The target is the endoribonuclease YbeY from Rhodospirillaceae. The site spans strands, a helix and nearby loop residues.

Target sequence: MHKTTIEVKVDYNKWYGASSEIVEVCKETILTVLNSELTPIISPSDQISILLTTDEQMGRLNKCYRGKNKPTNVLSFASGLKKVKDIPVFLGDIALGYSIALEESIKADIPFIDHIQHLLIHGCLHILGFDHENDIEAKKMENIEINILKNLGINNPYRTLLPT

Starting sequence of the 85-residue minibinder: NEEELEKLREALLKKVQEKYPEYGVGNIQIILSGQHEGESLFSVRAFRADGKVAVPFFIILPSSLSIEEKAQEMYKRAVEEFSKQ

Modelled complex:
């Protein structure tokens, strides 16, 4: 079981509207990813940080990180630090943008909190070295996400919804 | 480069330990997460001496700032974050 320090910063108070326990939900979600048998084994003392912020801040982060001056739902900043056995390593940061994530959940007709947890899983997998640069990698990453979401009691977000 | 990041880390750690020893910070990590159009994005974490509780933050600074200027801006932001604890 991971003893990872998961630090959560909420710098936009509307995030508490998704859950009064949003900080603990974030921590539980990341721990579920790290404890999954489908993800790489990492040092139990490794560290991840989460920022729950505004679309404006996400735009600034996205500009500096990816060169795209626009808001996005999630950004993952892998630290690039080399792991040394038995020494805690900062693995990376995950940042979420509030309004885009909310709009996505409404359009998909899913609970906002479930969408937040999915975005966190997605971001954490990126920090752990997964990507989706081709169809095979994208499908592998999606299958891992679905499995972890199932362990949290969350429906498969990749199902096709019937138009009405 | 790595040498400049290490100098920045040392400068920031010294500022925090000297001014706010009560926070018990034993180490700091600074990662250059991106650069674009004259701005640098840093991810900063402060660790207590026992390895617990980090105060993470992102900071965007002009790339042209000196190491000491960057350390000063990071220090001001770290103090702000500590005061919210």

All structures and effects here come from computational prediction, not measurement. Each variant alters the binder and is compared with the baseline, the best design so far, which stays in place unless a substitution is carried forward.

## Variant 1

Problem: Does G34K leave predicted binding better or worse than the baseline?

Solution: Worse. On the binder's first strand, Gly34 only grazes target Cys64 and Tyr65. Lysine packs against Tyr65, but binder His36 loses target Lys63. A long side chain may disturb the fit against this helix.

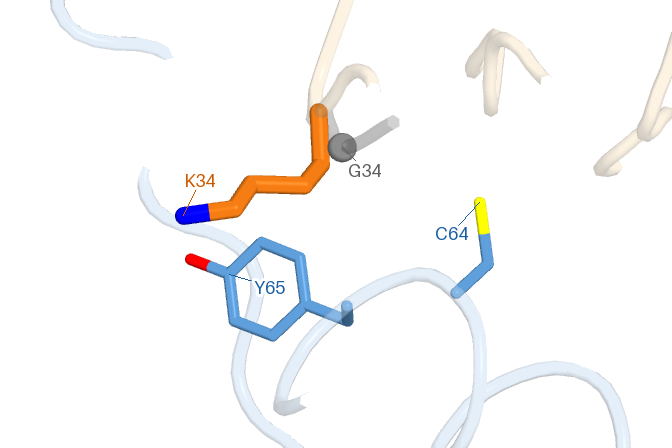
G34K beside target Cys64 and Tyr65, with the old residue gray, the new orange and the target's residues blue. In every panel, a dashed line is a polar contact in that particular model; only those that persist from model to model count as bonds in the text.

## Variant 2

Problem: Is L41F predicted to give a stronger binder, a weaker binder or no change?

Solution: A much weaker binder. Leu41, on the second strand, nestles against target Leu61, Cys64 and Phe77. Phenylalanine cannot be placed reliably, so crowding by its ring is only a guess.

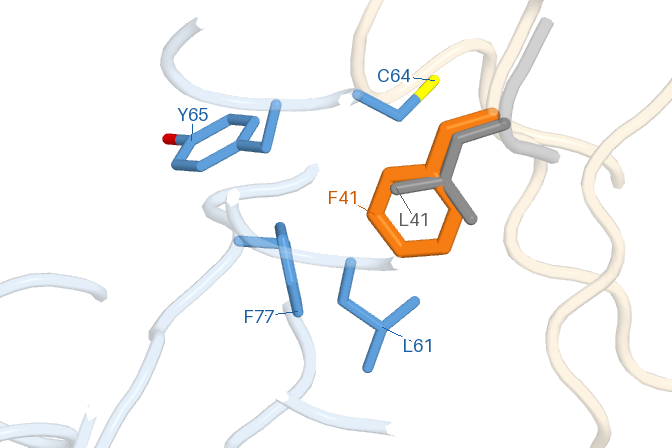
L41F with target Leu61, Cys64, Tyr65 and Phe77.

## Variant 3

Problem: Does I60L enhance predicted binding?

Solution: No, it reduces it. Ile60, on the third strand, rests against target Arg60. Leucine keeps that contact and adds target Cys64, so the contacts do not explain the decline.

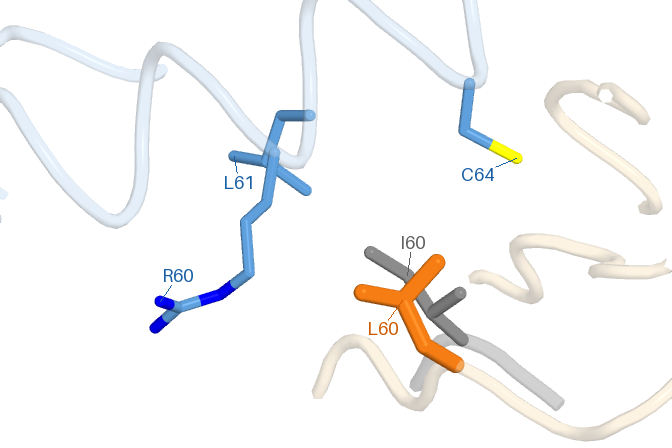
I60L with target Arg60, Leu61 and Cys64.

## Variant 4

Problem: Does S33M/L41A compromise predicted binding?

Solution: Yes, severely. On the first strand, Met33 packs against target Phe77, which serine only brushed. Ala41 keeps target Cys64 but lets go of Leu61 and Phe77. Lost hydrophobic packing is a plausible cause, though neither substitution is tested alone.

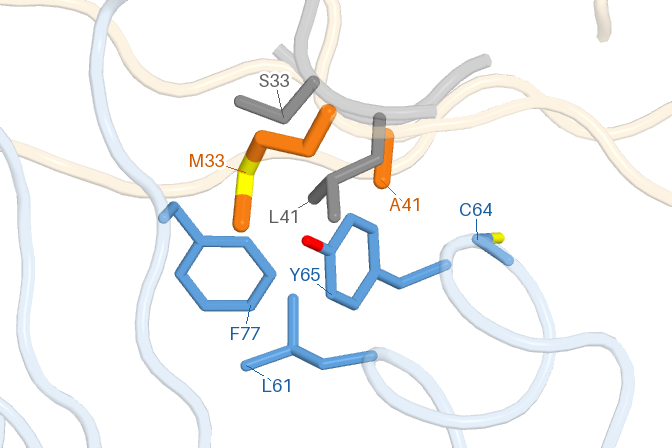
S33M/L41A with target Leu61, Cys64, Tyr65 and Phe77.

## Variant 5

Problem: Is modelled binding better or worse with P56W?

Solution: Better. Pro56, on the third strand, touches target Glu7 and Ser49. Tryptophan spreads across target Lys9, Ser49, Ile50, Leu51 and Asp93, and forms a backbone hydrogen bond to Lys9. Its broad ring probably covers the target's strands more fully, and unlike proline it has a backbone NH to offer. P56W is carried forward.

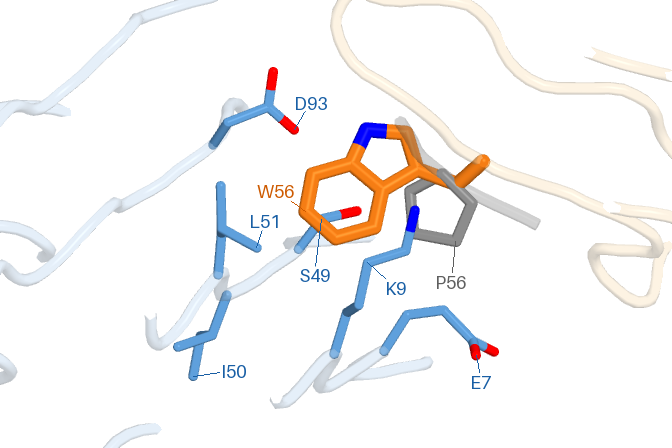
P56W with target Glu7, Lys9, Ser49, Ile50, Leu51 and Asp93.

## Variant 6

Problem: Where does the prediction put S43T/F57Y: stronger, weaker or unchanged?

Solution: About unchanged. Ser43, on the second strand, hydrogen-bonds to target Asp93, which threonine scarcely reaches. Third-strand position 57 only skims target Lys9 with either ring. The hydrogen bond may be dispensable, or the substitutions may offset each other.

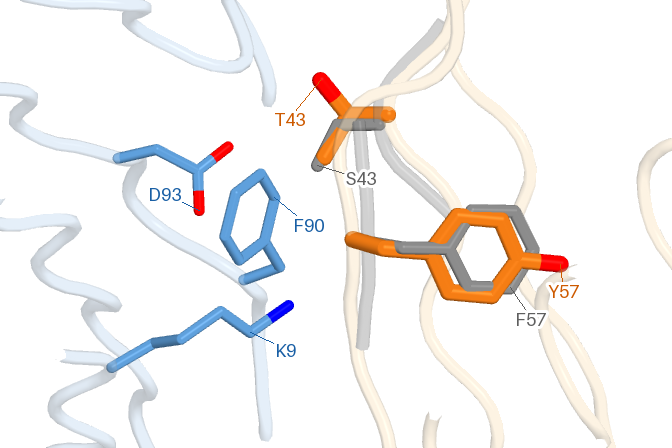
S43T/F57Y with target Lys9, Phe90 and Asp93.

## Variant 7

Problem: Is H36L/E81D expected to enhance binding?

Solution: No, it is expected to reduce it. His36, on the first strand, lies against target Lys63, Cys64 and Gly67, while leucine retains only Gly67. On the binder's second helix, Asp81 preserves glutamate's salt bridge to target Lys9. Position 36 therefore looks the likelier cause, although the pair is not separated.

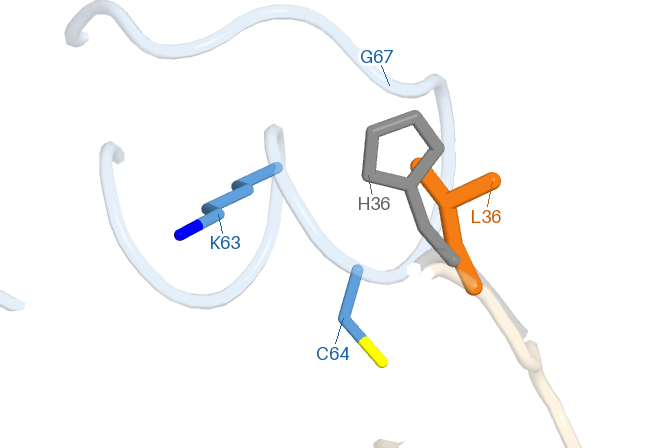
H36L with target Lys63, Cys64 and Gly67.

## Variant 8

Problem: Does F58L compromise modelled binding?

Solution: It doesn't; it strengthens it. Phe58, on the third strand, contacts target Leu51, Leu61, Phe77 and Asp93. Leucine keeps only Leu61 and Asp93. Meanwhile, binder Ile60 reaches target Leu61, and binder Trp56 trades target Asp93 for Glu7. The smaller side chain may let its neighbors settle more comfortably. F58L joins the baseline.

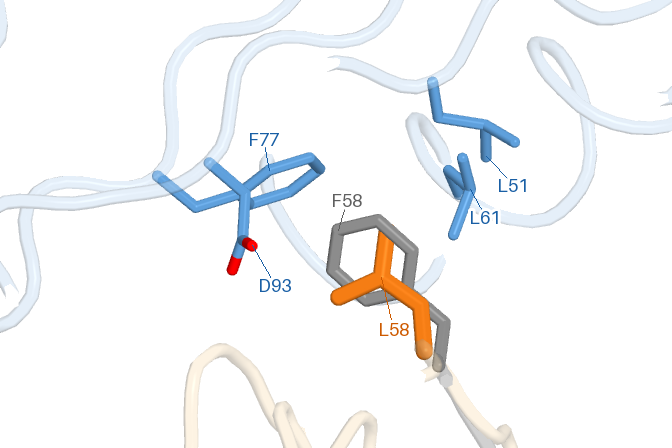
F58L with target Leu51, Leu61, Phe77 and Asp93.

## Variant 9

Problem: Does S43D make predicted binding better or worse?

Solution: Worse. Aspartate touches target Phe90, but replaces serine's hydrogen bond to target Asp93 with a like charge close by. Since the variant with neutral Thr43 holds steady without that bond, repulsion is the more likely explanation.

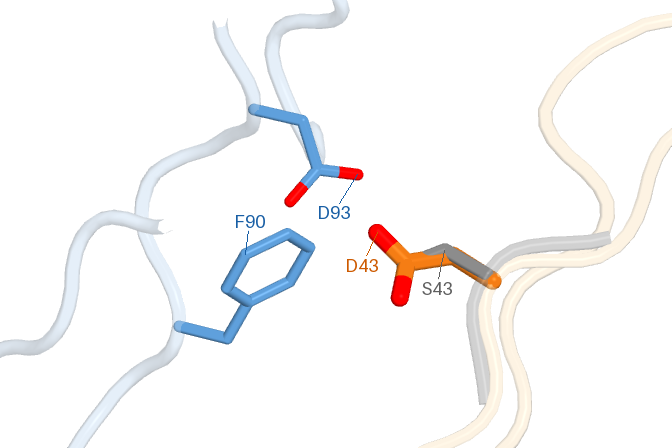
S43D with target Phe90 and Asp93.

## Variant 10

Problem: Should I60K be classed as a stronger, weaker or unchanged binder in the prediction?

Solution: Far weaker. In this baseline, Ile60 packs against target Arg60, Leu61 and Cys64. Lysine holds only Cys64, and the backbone hydrogen bond between binder Gln35 and target Cys64 disappears. A positive charge probably sits badly between an arginine and a hydrophobic surface. Leucine's earlier decline suggests that shape matters too.

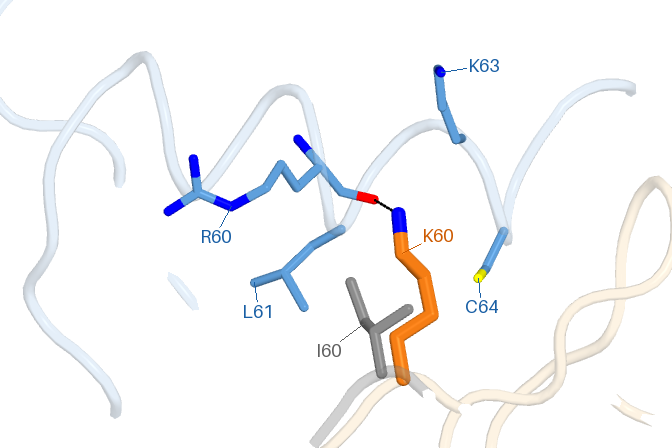
I60K with target Arg60, Leu61, Lys63 and Cys64.

## Variant 11

Problem: Does S33R enhance computed binding?

Solution: No, it lowers it. Ser33 now rests on target Phe77. Arginine keeps this contact, hydrogen-bonds to the backbone of target Phe77 and Ala78, and forms a salt bridge with target Asp93, although binder Leu58 loses Asp93. These mostly favorable contacts leave the result unexplained; burying a bulky, charged group may cost more than it returns.

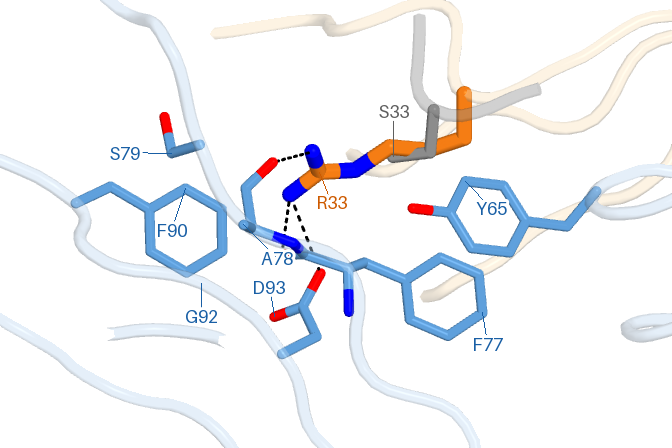
S33R with nearby target residues, including Phe77, Ala78 and Asp93.

## Variant 12

Problem: Is R45E predicted to compromise binding?

Solution: Yes, it is. Arg45, on the second strand, packs against target Phe90 and in this baseline makes a hydrogen bond to Ser49 and a salt bridge with Asp93. Glutamate keeps Phe90 and hydrogen-bonds to target Gln47 instead, but brings negative charge near Asp93. Losing arginine's polar pairings and adding repulsion could both contribute.

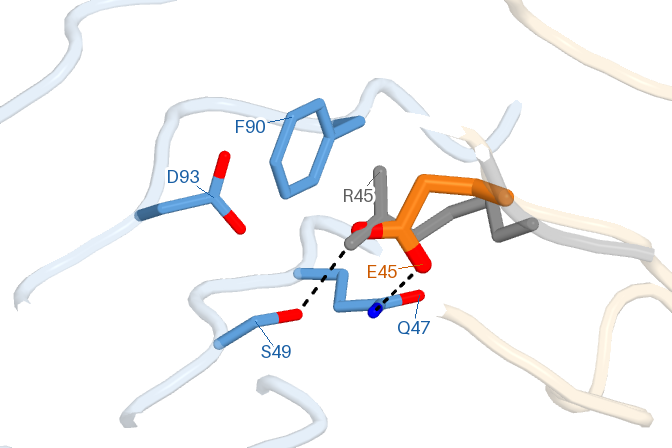
R45E with target Gln47, Ser49, Phe90 and Asp93.

## Variant 13

Problem: With I31D, is binding expected to be better or worse?

Solution: Much worse. Ile31, on the first strand, lies against target loop residues Leu81 and Phe90. Aspartate keeps only Phe90, and binder Leu58 and Ile60 also lose some packing. New contacts elsewhere with target Ile87 and Phe90 do not make up the difference. A short, charged side chain seems poorly suited to this oily patch.

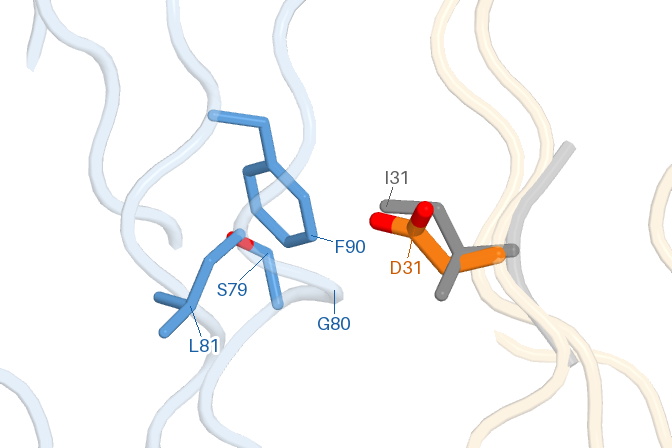
I31D with target Ser79, Gly80, Leu81 and Phe90.

## Variant 14

Problem: Does E37L/L58F count as stronger, weaker or unchanged in predicted binding?

Solution: Weaker. Glu37, in a binder loop, barely reaches target Lys63, and leucine finds no stable partner. Phe58 regains target Leu51 and Phe77, while binder Trp56 loses target Glu7 and binder Ile60 loses target Leu61. This agrees with the earlier preference for Leu58, though E37L may share responsibility.

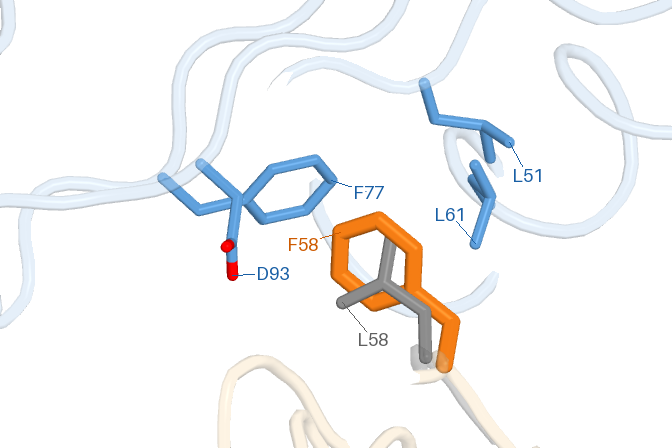
L58F with target Leu51, Leu61, Phe77 and Asp93.

## Variant 15

Problem: Does R45M/E81W enhance modelled binding?

Solution: No, it reduces it sharply. Met45 packs against target Gln47 and Phe90 but cannot reproduce arginine's polar links to Ser49 and Asp93. Trp81 leans on target Lys9 without glutamate's salt bridge. Packing apparently fails to replace these pairings, but each substitution's share is unknown.

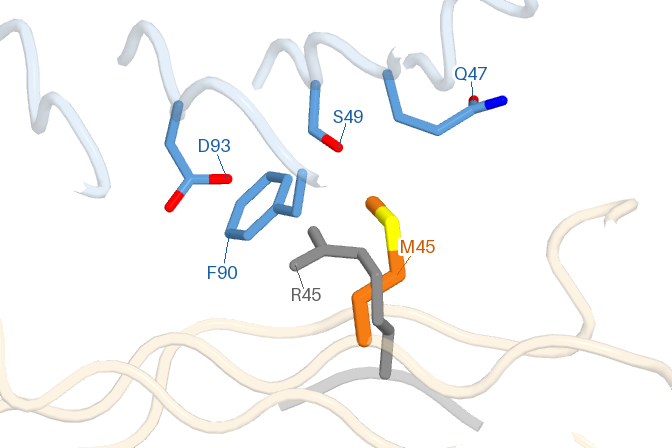
R45M with target Gln47, Ser49, Phe90 and Asp93.

## Variant 16

Problem: Is Q29L/F47Y expected to compromise binding?

Solution: No, it is expected to strengthen it. On the first strand, Leu29 packs against target Leu81 and Phe90, which glutamine hardly touched. On the second, Tyr47 keeps phenylalanine's packing against target Gln47 and adds a hydrogen bond to it. Binder Arg45 also bonds to Gln47 but loses its salt bridge, and binder Ile31 loses target Leu81. Either the hydrophobic cover or the new hydrogen bonds could explain the gain. Both substitutions are carried forward.

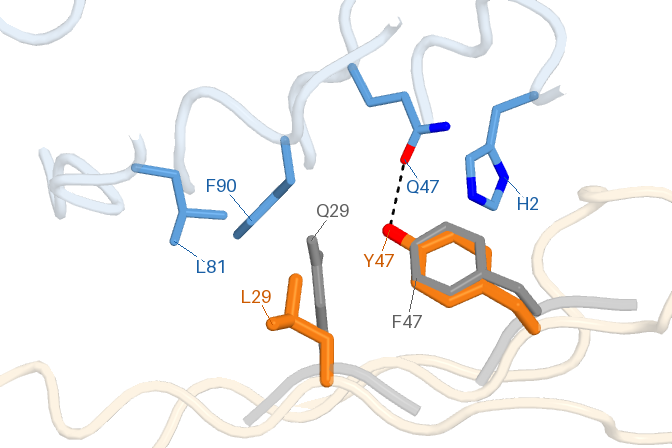
Q29L/F47Y with target His2, Gln47, Leu81 and Phe90.

## The resulting design

The best design is Q29L/F47Y/P56W/F58L. It is predicted to bind far better than the starting design, with a confidently modelled interface.

Final sequence: NEEELEKLREALLKKVQEKYPEYGVGNILIILSGQHEGESLFSVRAYRADGKVAVWFLIILPSSLSIEEKAQEMYKRAVEEFSKQ

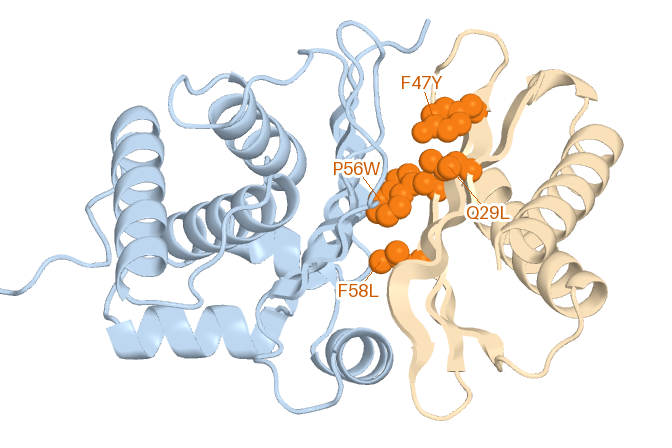
The final complex, with the target pale blue, the binder pale orange and side chains that differ from the start as orange spheres.

## What this target wants

The predictions favor well-fitted aliphatic side chains against the target's Leu61, Cys64 and Phe77 surface: binder Leu41, Leu58 and Ile60. Beside them, binder His36 and the Gln35 backbone engage the target helix. Over the target's strands, the preference is for a large tryptophan at binder position 56. The target's Leu81 and Phe90 patch suits hydrophobic residues, Ile31 and probably Leu29.

For polar contacts, the predictions favor a small, neutral residue at binder position 43 near target Asp93, and Arg45 reaching target Gln47 and Ser49. Binder Tyr47 beside target Gln47 and an acid at binder position 81 facing target Lys9 also look suitable, though they are tested only in paired substitutions.

The predictions disfavor acids near target Asp93, charges at binder positions 31 and 60, phenylalanine at 41 or 58, and long basic side chains at 33 or 34. Extra contacts alone do not reliably improve predicted binding; shape and charge must suit the surface.